# Reading side-chain changes in a nanobody against an MmcQ-like protein

The nanobody covers a surface of a bacterial MmcQ-like protein built mainly from strands and loops, where lysines and glutamates lie alongside aromatic side chains. All structures and binding effects here are model predictions, and experiments might show otherwise.

Target sequence: MNLNKAKTFCRSLPGAIESVKWGEVLVFTVGEKMFACTDADGESNRISFKVEDERFLELSDRPGFVPAPYLARAKWVMIEDVKTVAEDEAKALLRRSYELVFAKLSKKMQREIGEQV

Starting nanobody: QLQLVESGGGLVQPGGSLRLSCEASGFTSDNYDPGWYRQAPGKQRELVAFIVNGDILLYADSVKGRFTISRDNAKNTVYLQMNSLRPEDTAIYYCAADVLESRQFITYWGKGTPVTVSS

Co-folded model of the target and the binder:
């Protein structure tokens, strides 16, 4: 996987919005809730996202993955370099983060995002 | 009209504590990310603490373990509990709210509340 493809994939998810937060973090949101983030300046190949509570320890202990800085208590992990992860696997992890965040949106918001298709 | 009003700033001795409050009004929902920034004389404004997605607590490294951000949604109020204060914490503290509008995060700012930690 490469960072540009990961960003393009995040943008392709229903209702996803790419914005800059805090001046230096590129975030991807669904229903105004963040599901992935990376550096806005593009100087790294890292990306952070939410995982299931029950998978957090497994994924955080995997080579090339760490608990996401500042976000680990919320069960976020970071891939230190997306080039070390297969494209299909990286997309599955990012889609799963999106799904976890989407599922916590109000039912009204979920319907509204579904209608944008 | 969107307003953020800070209170609780003042003069305190090193090692002391202060609790800042920020009351939000005019927001049509509580669907915003609140936080605190600070600006020392001659320095750029810097992030201190933020609440993201309603439950993710972010802190600058310089304040971790000393400052605690919290939110009372019933009062539309955000708090910053500042413990073990140091002279380096002297700054104007600004309440901030990030709102996603038209595909962009827009930051709304309070007027600021000064905090002075005397050496």
């Amino acid at each position: 996987m490469n960072l540009n493809k990961a960003k393009t994939f995040c943008r392709s998810l229903p209702g996803a919005i790419e914005s800059v937060k805090w001046g230096e973090v590129l975030v991807f949101t669904v229903g105004e809730k963040m599901f992935a983030c990376t550096d806005a300046d593009g100087e790294s190949n890292r990306i952070s996202f939410k995982v299931e509570d029950e998978r957090f320890l497994e994924l955080s202990d995997r080579p090339g993955f760490v608990p996401a800085p500042y976000l680990a208590r919320a069960k976020w992990v970071m891939i230190e370099d997306v080039k070390t992860v297969a494209e299909d696997e990286a997309k599955a992890l990012l889609r799963r983060s999106y799904e976890l965040v989407f599922a916590k949106l109000s039912k009204k918001m979920q319907r509204e995002i579904g209608e944008q298709v | 009209q969107l307003q953020l009003v800070e209170s609780g700033g003042g003069l305190v001795q090193p090692g002391g504590s202060l609790r800042l409050s920020c009351e939000a009004s005019g927001f049509t929902s509580d669907n915003y990310d609140p936080g605190w920034y600070r600006q020392a004389p001659g320095k750029q404004r810097e992030l201190v603490a933020f609440i993201v997605n309603g439950d993710i607590l972010l802190y600058a490294d310089s304040v971790k373990g000393r400052f605690t951000i919290s939110r009372d949604n019933a009062k539309n109020t955000v708090y910053l509990q500042m413990n073990s204060l140091r002279p380096e914490d002297t700054a104007i503290y600004y309440c901030a709210a990030d709102v996603l509008e038209s595909r962009q995060f827009i930051t709304y700012w309070g007027k600021g509340t000064p905090v002075t930690v005397s050496s």

Residues are numbered sequentially along each chain, without an antibody scheme. Every change is in the binder, and each variant is compared with the parent sequence, the best design up to that point.

## Leu100Lys

Q: Is Leu100Lys a gain, a loss or neutral for binding?

A: A large predicted loss. Leu100 in CDR3 rests against target Glu32. Lysine might seem a natural partner for that acid, yet the variant has no reliable modelled placement, so the cause is uncertain.

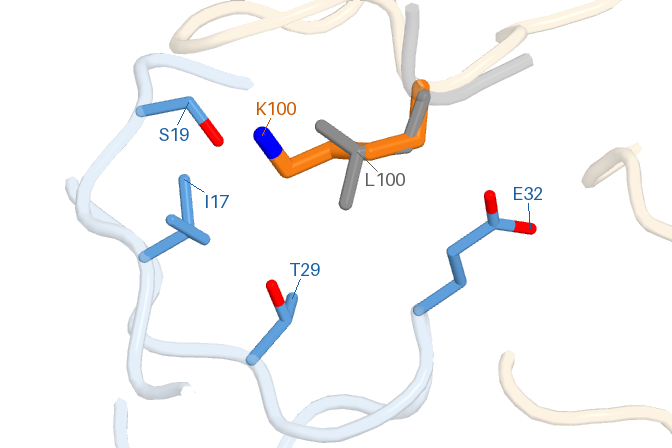
Leu100Lys near target Thr29 and Glu32, with the old side chain gray, the new one orange and target residues blue. Here and below, any dashes link polar atoms that lie close in one sampled model; some don't hold up in repeat predictions, and the text doesn't count them.

## Gln104Arg

Q: Would Gln104Arg hurt the binder's grip on the target?

A: No, predicted binding holds steady. Either side chain at this CDR3 position only grazes target Ser19, so the added charge apparently finds little to act on. Gln104 stays.

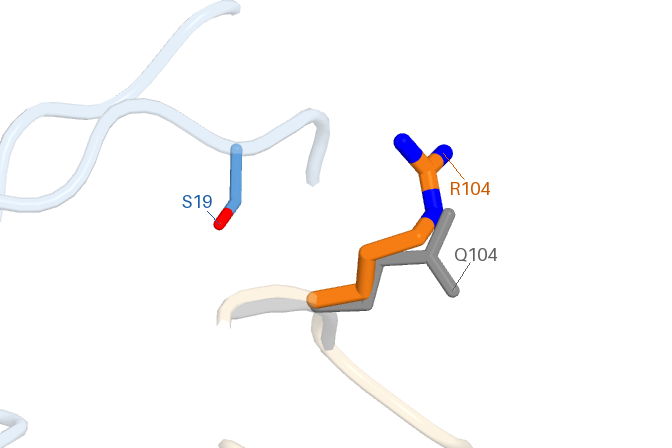
Gln104Arg beside target Ser19.

## Asn53Asp/Leu100Tyr

Q: What is the binding consequence of Asn53Asp/Leu100Tyr?

A: Greatly reduced predicted binding. In the parent sequence, Asn53 in CDR2 lies against target Lys33 and Met34 and hydrogen-bonds to the latter's backbone, while Leu100 meets target Glu32. The variant cannot be placed with confidence, and the two effects cannot be separated.

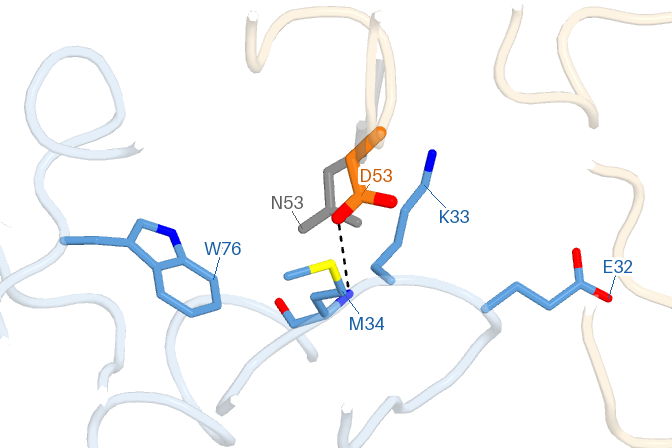
Asn53Asp with target Glu32, Lys33, Met34 and Trp76.

## Phe105Tyr

Q: Could Phe105Tyr boost affinity for the target?

A: Yes, predicted binding improves. The CDR3 ring still lies across target strand residues Ser19, Lys21 and Val27, while the contact with target Thr29 passes to binder Leu100. A hydroxyl may suit this partly polar surface, although no new hydrogen bond appears. Tyr105 is carried forward.

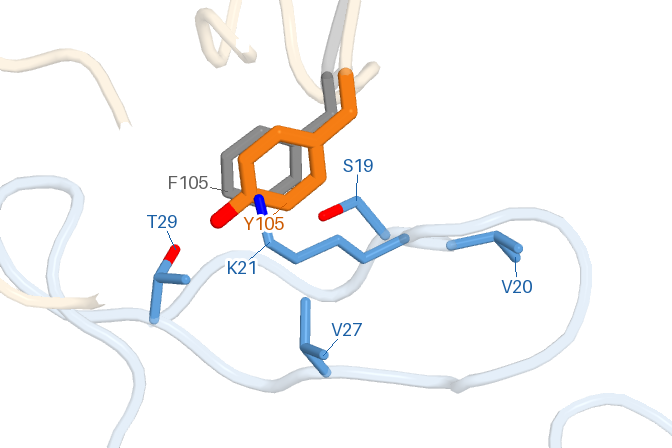
Phe105Tyr with target Ser19, Lys21, Val27 and Thr29.

## Asn53Arg

Q: Which label fits Asn53Arg: beneficial, detrimental or neutral?

A: Strongly detrimental to predicted binding. Arginine forms a salt bridge with target Glu32 but gives up the packing against target Lys33 and Met34 and the backbone hydrogen bond. Binder Leu47, Val52 and Leu58 gain contacts, while Leu100 leaves target Thr29. Asparagine's particular fit seems worth more than these additions.

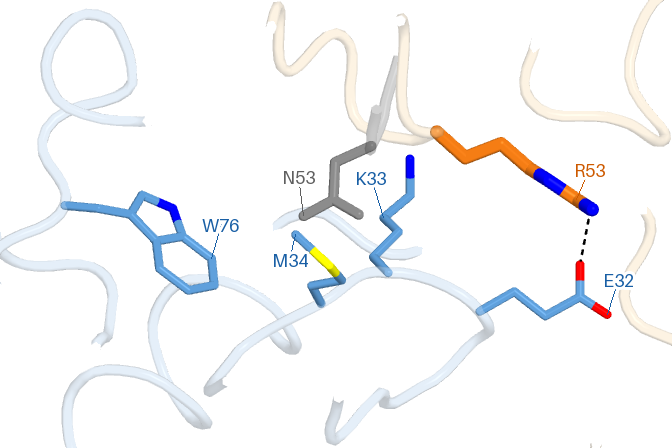
Asn53Arg with target Glu32, Lys33 and Met34.

## Leu58Tyr

Q: Does Leu58Tyr count as a gain, a loss or neutral?

A: Neutral, by prediction. Leu58 in CDR2 touches target Trp22 and Tyr70, whereas tyrosine keeps only Trp22. Binder Asp98 gains a hydrogen bond to that tryptophan, perhaps offsetting the loss. The parent sequence is unchanged.

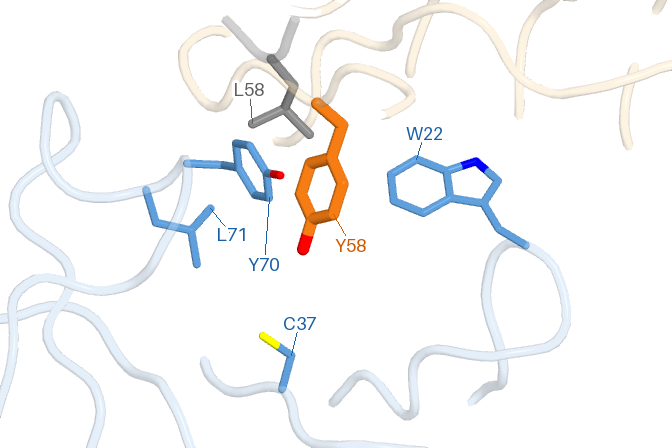
Leu58Tyr with target Trp22, Tyr70 and Leu71.

## Asn31Lys/Tyr59Thr

Q: Would Asn31Lys/Tyr59Thr loosen the binder's grip?

A: No, it is predicted to improve it. Asn31 in CDR1 hydrogen-bonds to target Glu32 and Lys33, and lysine replaces these bonds with a salt bridge to Glu32. Position 59 in CDR2 only brushes target Tyr70 before and after. The charge pair is a plausible explanation, but neither change is tested alone. Both are carried forward.

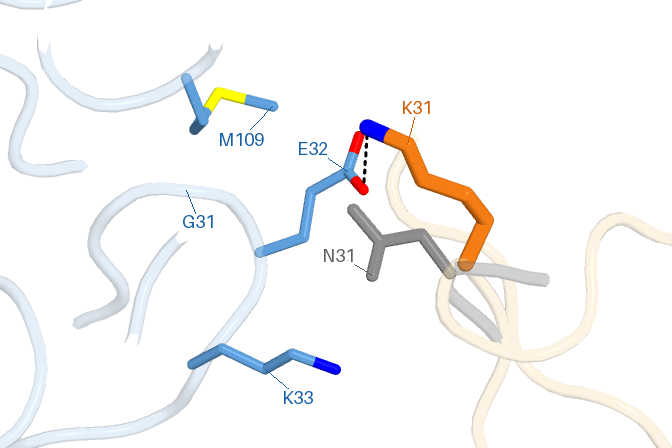
Asn31Lys with target Glu32, Lys33 and Met109.

## Ile56Tyr

Q: How would you summarise the effect of Ile56Tyr?

A: Reduced predicted binding. Ile56 in CDR2 sits against target Leu71, Ala74 and Trp76. Tyrosine keeps these partners and adds a hydrogen bond to Trp76, so the contacts do not explain the decline.

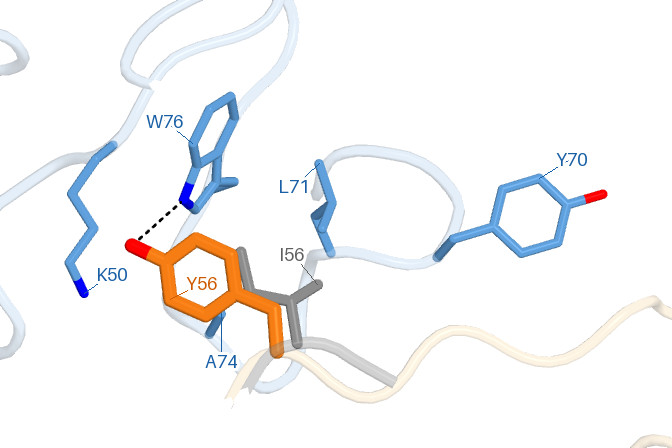
Ile56Tyr with target Leu71, Ala74 and Trp76.

## Lys31Asn/Asn53Asp

Q: Could Lys31Asn/Asn53Asp strengthen binding?

A: No, predicted binding falls sharply. Binder position 31 trades its salt bridge with target Glu32 for a hydrogen bond and packing. Asp53 keeps the bond to the backbone of target Met34 but stops packing against that residue. Elsewhere, Ile56 loses target Trp76, while binder Val52 and Asp98 gain contacts. Either change could contribute.

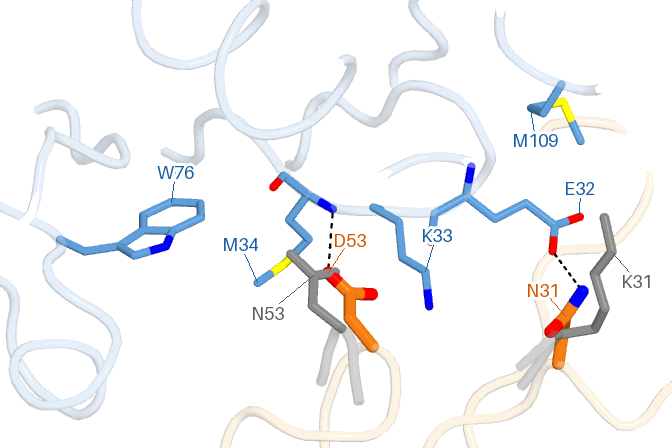
Lys31Asn/Asn53Asp with target Glu32, Lys33, Met34 and Trp76.

## Val52Ala

Q: Is Val52Ala beneficial, detrimental or neutral?

A: Highly detrimental in the prediction. This CDR2 position still touches target Trp22, but binder Leu100 loses target Thr29. Alanine probably fills the space beside the tryptophan ring less well than branched valine, so a surviving contact need not be an equally good one.

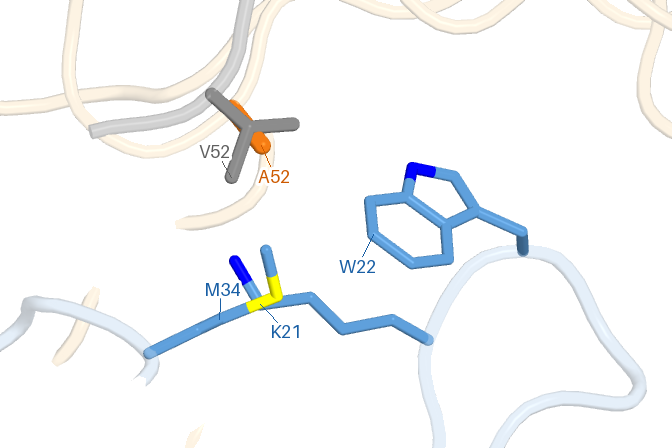
Val52Ala with target Lys21, Trp22 and Met34.

## Leu58Ser

Q: Should Leu58Ser be labelled a gain, a loss or neutral?

A: A predicted gain. In this parent sequence, leucine contacts target Trp22, Tyr70 and Leu71. Serine keeps only Tyr70 but hydrogen-bonds to its backbone, and binder Phe50 now reaches the same tyrosine. A small hydroxyl-bearing side chain may anchor this target loop while making room for the neighbouring ring. Ser58 is carried forward.

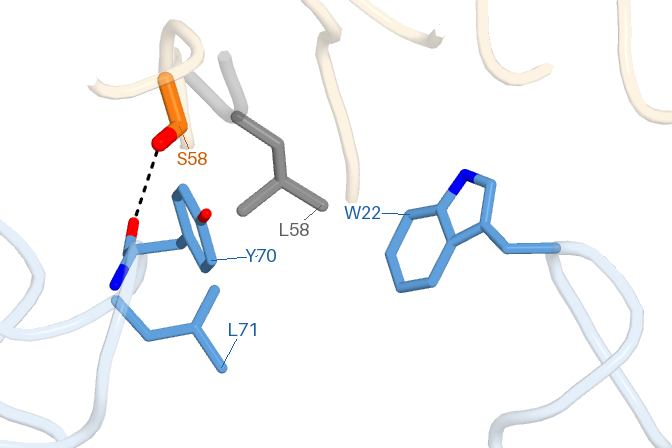
Leu58Ser with target Trp22, Tyr70 and Leu71.

## Lys31Tyr/Leu100Gly

Q: Would Lys31Tyr/Leu100Gly hurt the binder's hold?

A: Yes, it is predicted to weaken it greatly. The changes remove the lysine paired with target Glu32 and the leucine lying against target Thr29 and Glu32. No dependable bound arrangement emerges, and neither change can be singled out.

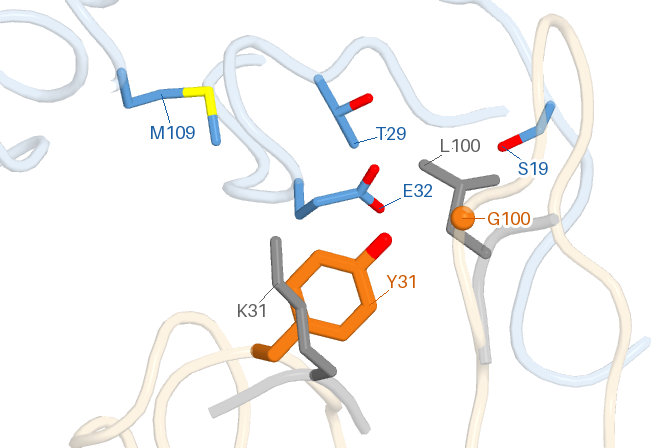
Lys31Tyr/Leu100Gly with target Thr29, Glu32 and Met109.

## Lys31Asn/Gln104Gly

Q: What does Lys31Asn/Gln104Gly do to binding?

A: It reduces predicted binding. The salt bridge to target Glu32 disappears, and Asn31 finds no lasting partner. Gly104, like glutamine, only skims target Ser19, but neighbouring binder Arg103 loses target Ile17. The missing charge pair, a more flexible CDR3 or both could be responsible.

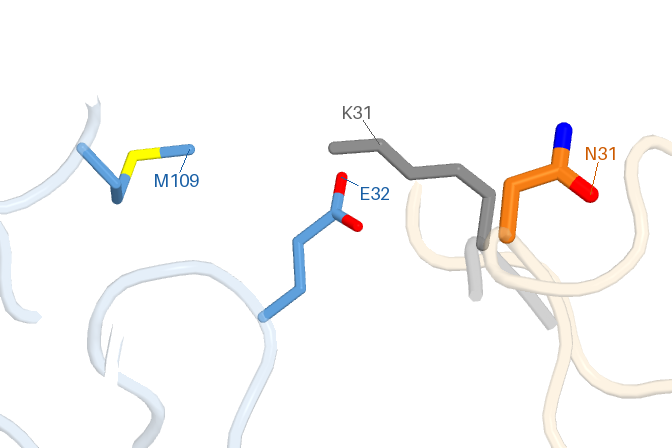
Lys31Asn with target Glu32 and Met109.

## Ser58Asp

Q: Could Ser58Asp raise affinity?

A: No, predicted affinity drops steeply. Aspartate still touches target Tyr70 but loses the backbone hydrogen bond, although binder Ile56 gains target Leu71. Unlike serine's hydroxyl, a carboxylate cannot donate a hydrogen bond, which may leave its charge poorly accommodated here.

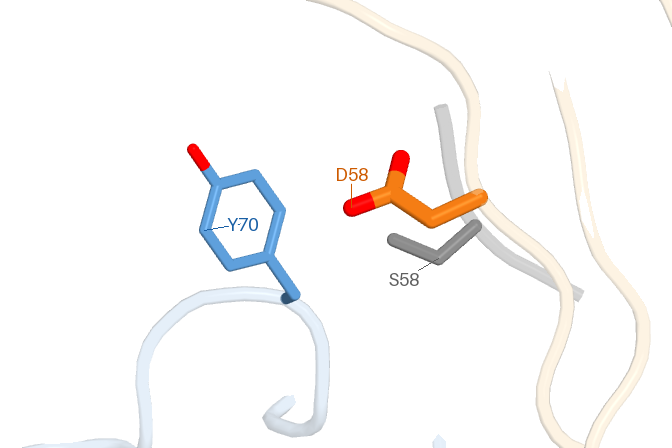
Ser58Asp beside target Tyr70.

## Asn53Asp

Q: On its own, is Asn53Asp beneficial, detrimental or neutral?

A: Severely detrimental to predicted binding. Aspartate stays against target Lys33, adds a backbone hydrogen bond with it and keeps the bond to the backbone of target Met34. Packing against Met34 is lost, however. The two side chains are similar in shape, which suggests that this site prefers a neutral amide despite the nearby lysine.

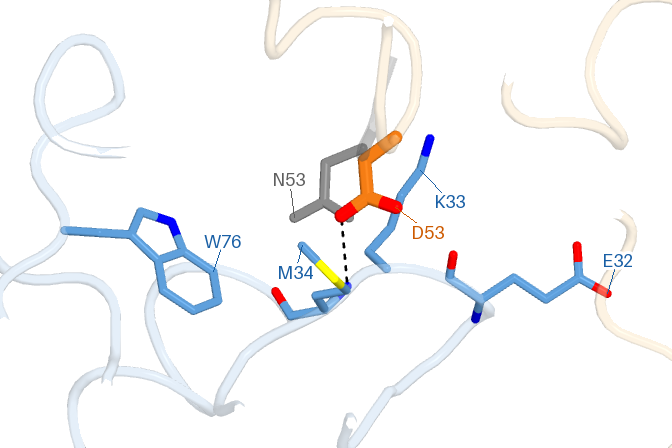
Asn53Asp with target Glu32, Lys33, Met34 and Trp76.

## Ser102Asp

Q: Is Ser102Asp a gain, a loss or neutral?

A: Neutral for predicted binding. Neither side chain at this CDR3 position makes a persistent contact with the target, which probably explains the tolerance. Ser102 stays.

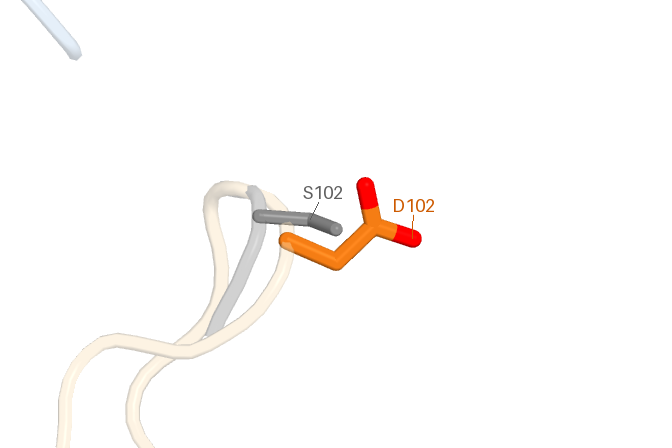
Ser102Asp, with no target residue close enough to be drawn.

## The resulting design

The best design is Asn31Lys/Leu58Ser/Tyr59Thr/Phe105Tyr. It is predicted to bind far better than the starting nanobody, with a confidently modelled interface.

Final sequence: QLQLVESGGGLVQPGGSLRLSCEASGFTSDKYDPGWYRQAPGKQRELVAFIVNGDILSTADSVKGRFTISRDNAKNTVYLQMNSLRPEDTAIYYCAADVLESRQYITYWGKGTPVTVSS

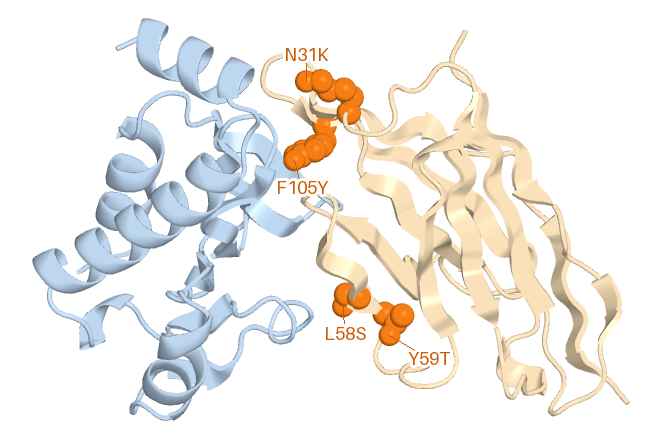
The final complex, with the target pale blue, the binder pale orange and side chains that differ from the start as orange spheres.

## What this target wants from a binder

The predictions favor a hydrophobic cluster of binder Leu47, Phe50 and Val52 around target Trp22, with binder Asp33 and Asp98 pairing with target Lys21. Of these, only Val52 is varied, and alanine appears too small. Lysine at binder position 31 seems to suit target Glu32, although it is only ever changed alongside another residue.

Where CDR2 meets the target backbone, the predictions favor compact, neutral hydrogen-bonding side chains: Asn53 at target Met34 and Ser58 at target Tyr70. In CDR3 they favor Leu100 against target Thr29 and Glu32, and Tyr105 across the target strands.

They argue against charge at binder position 53, aspartate at 58, lysine at 100 and tyrosine at 56, while the charges tried at peripheral positions 102 and 104 make little difference. A new salt bridge or hydrogen bond does not ensure better predicted binding, so each should be weighed against the fit it replaces.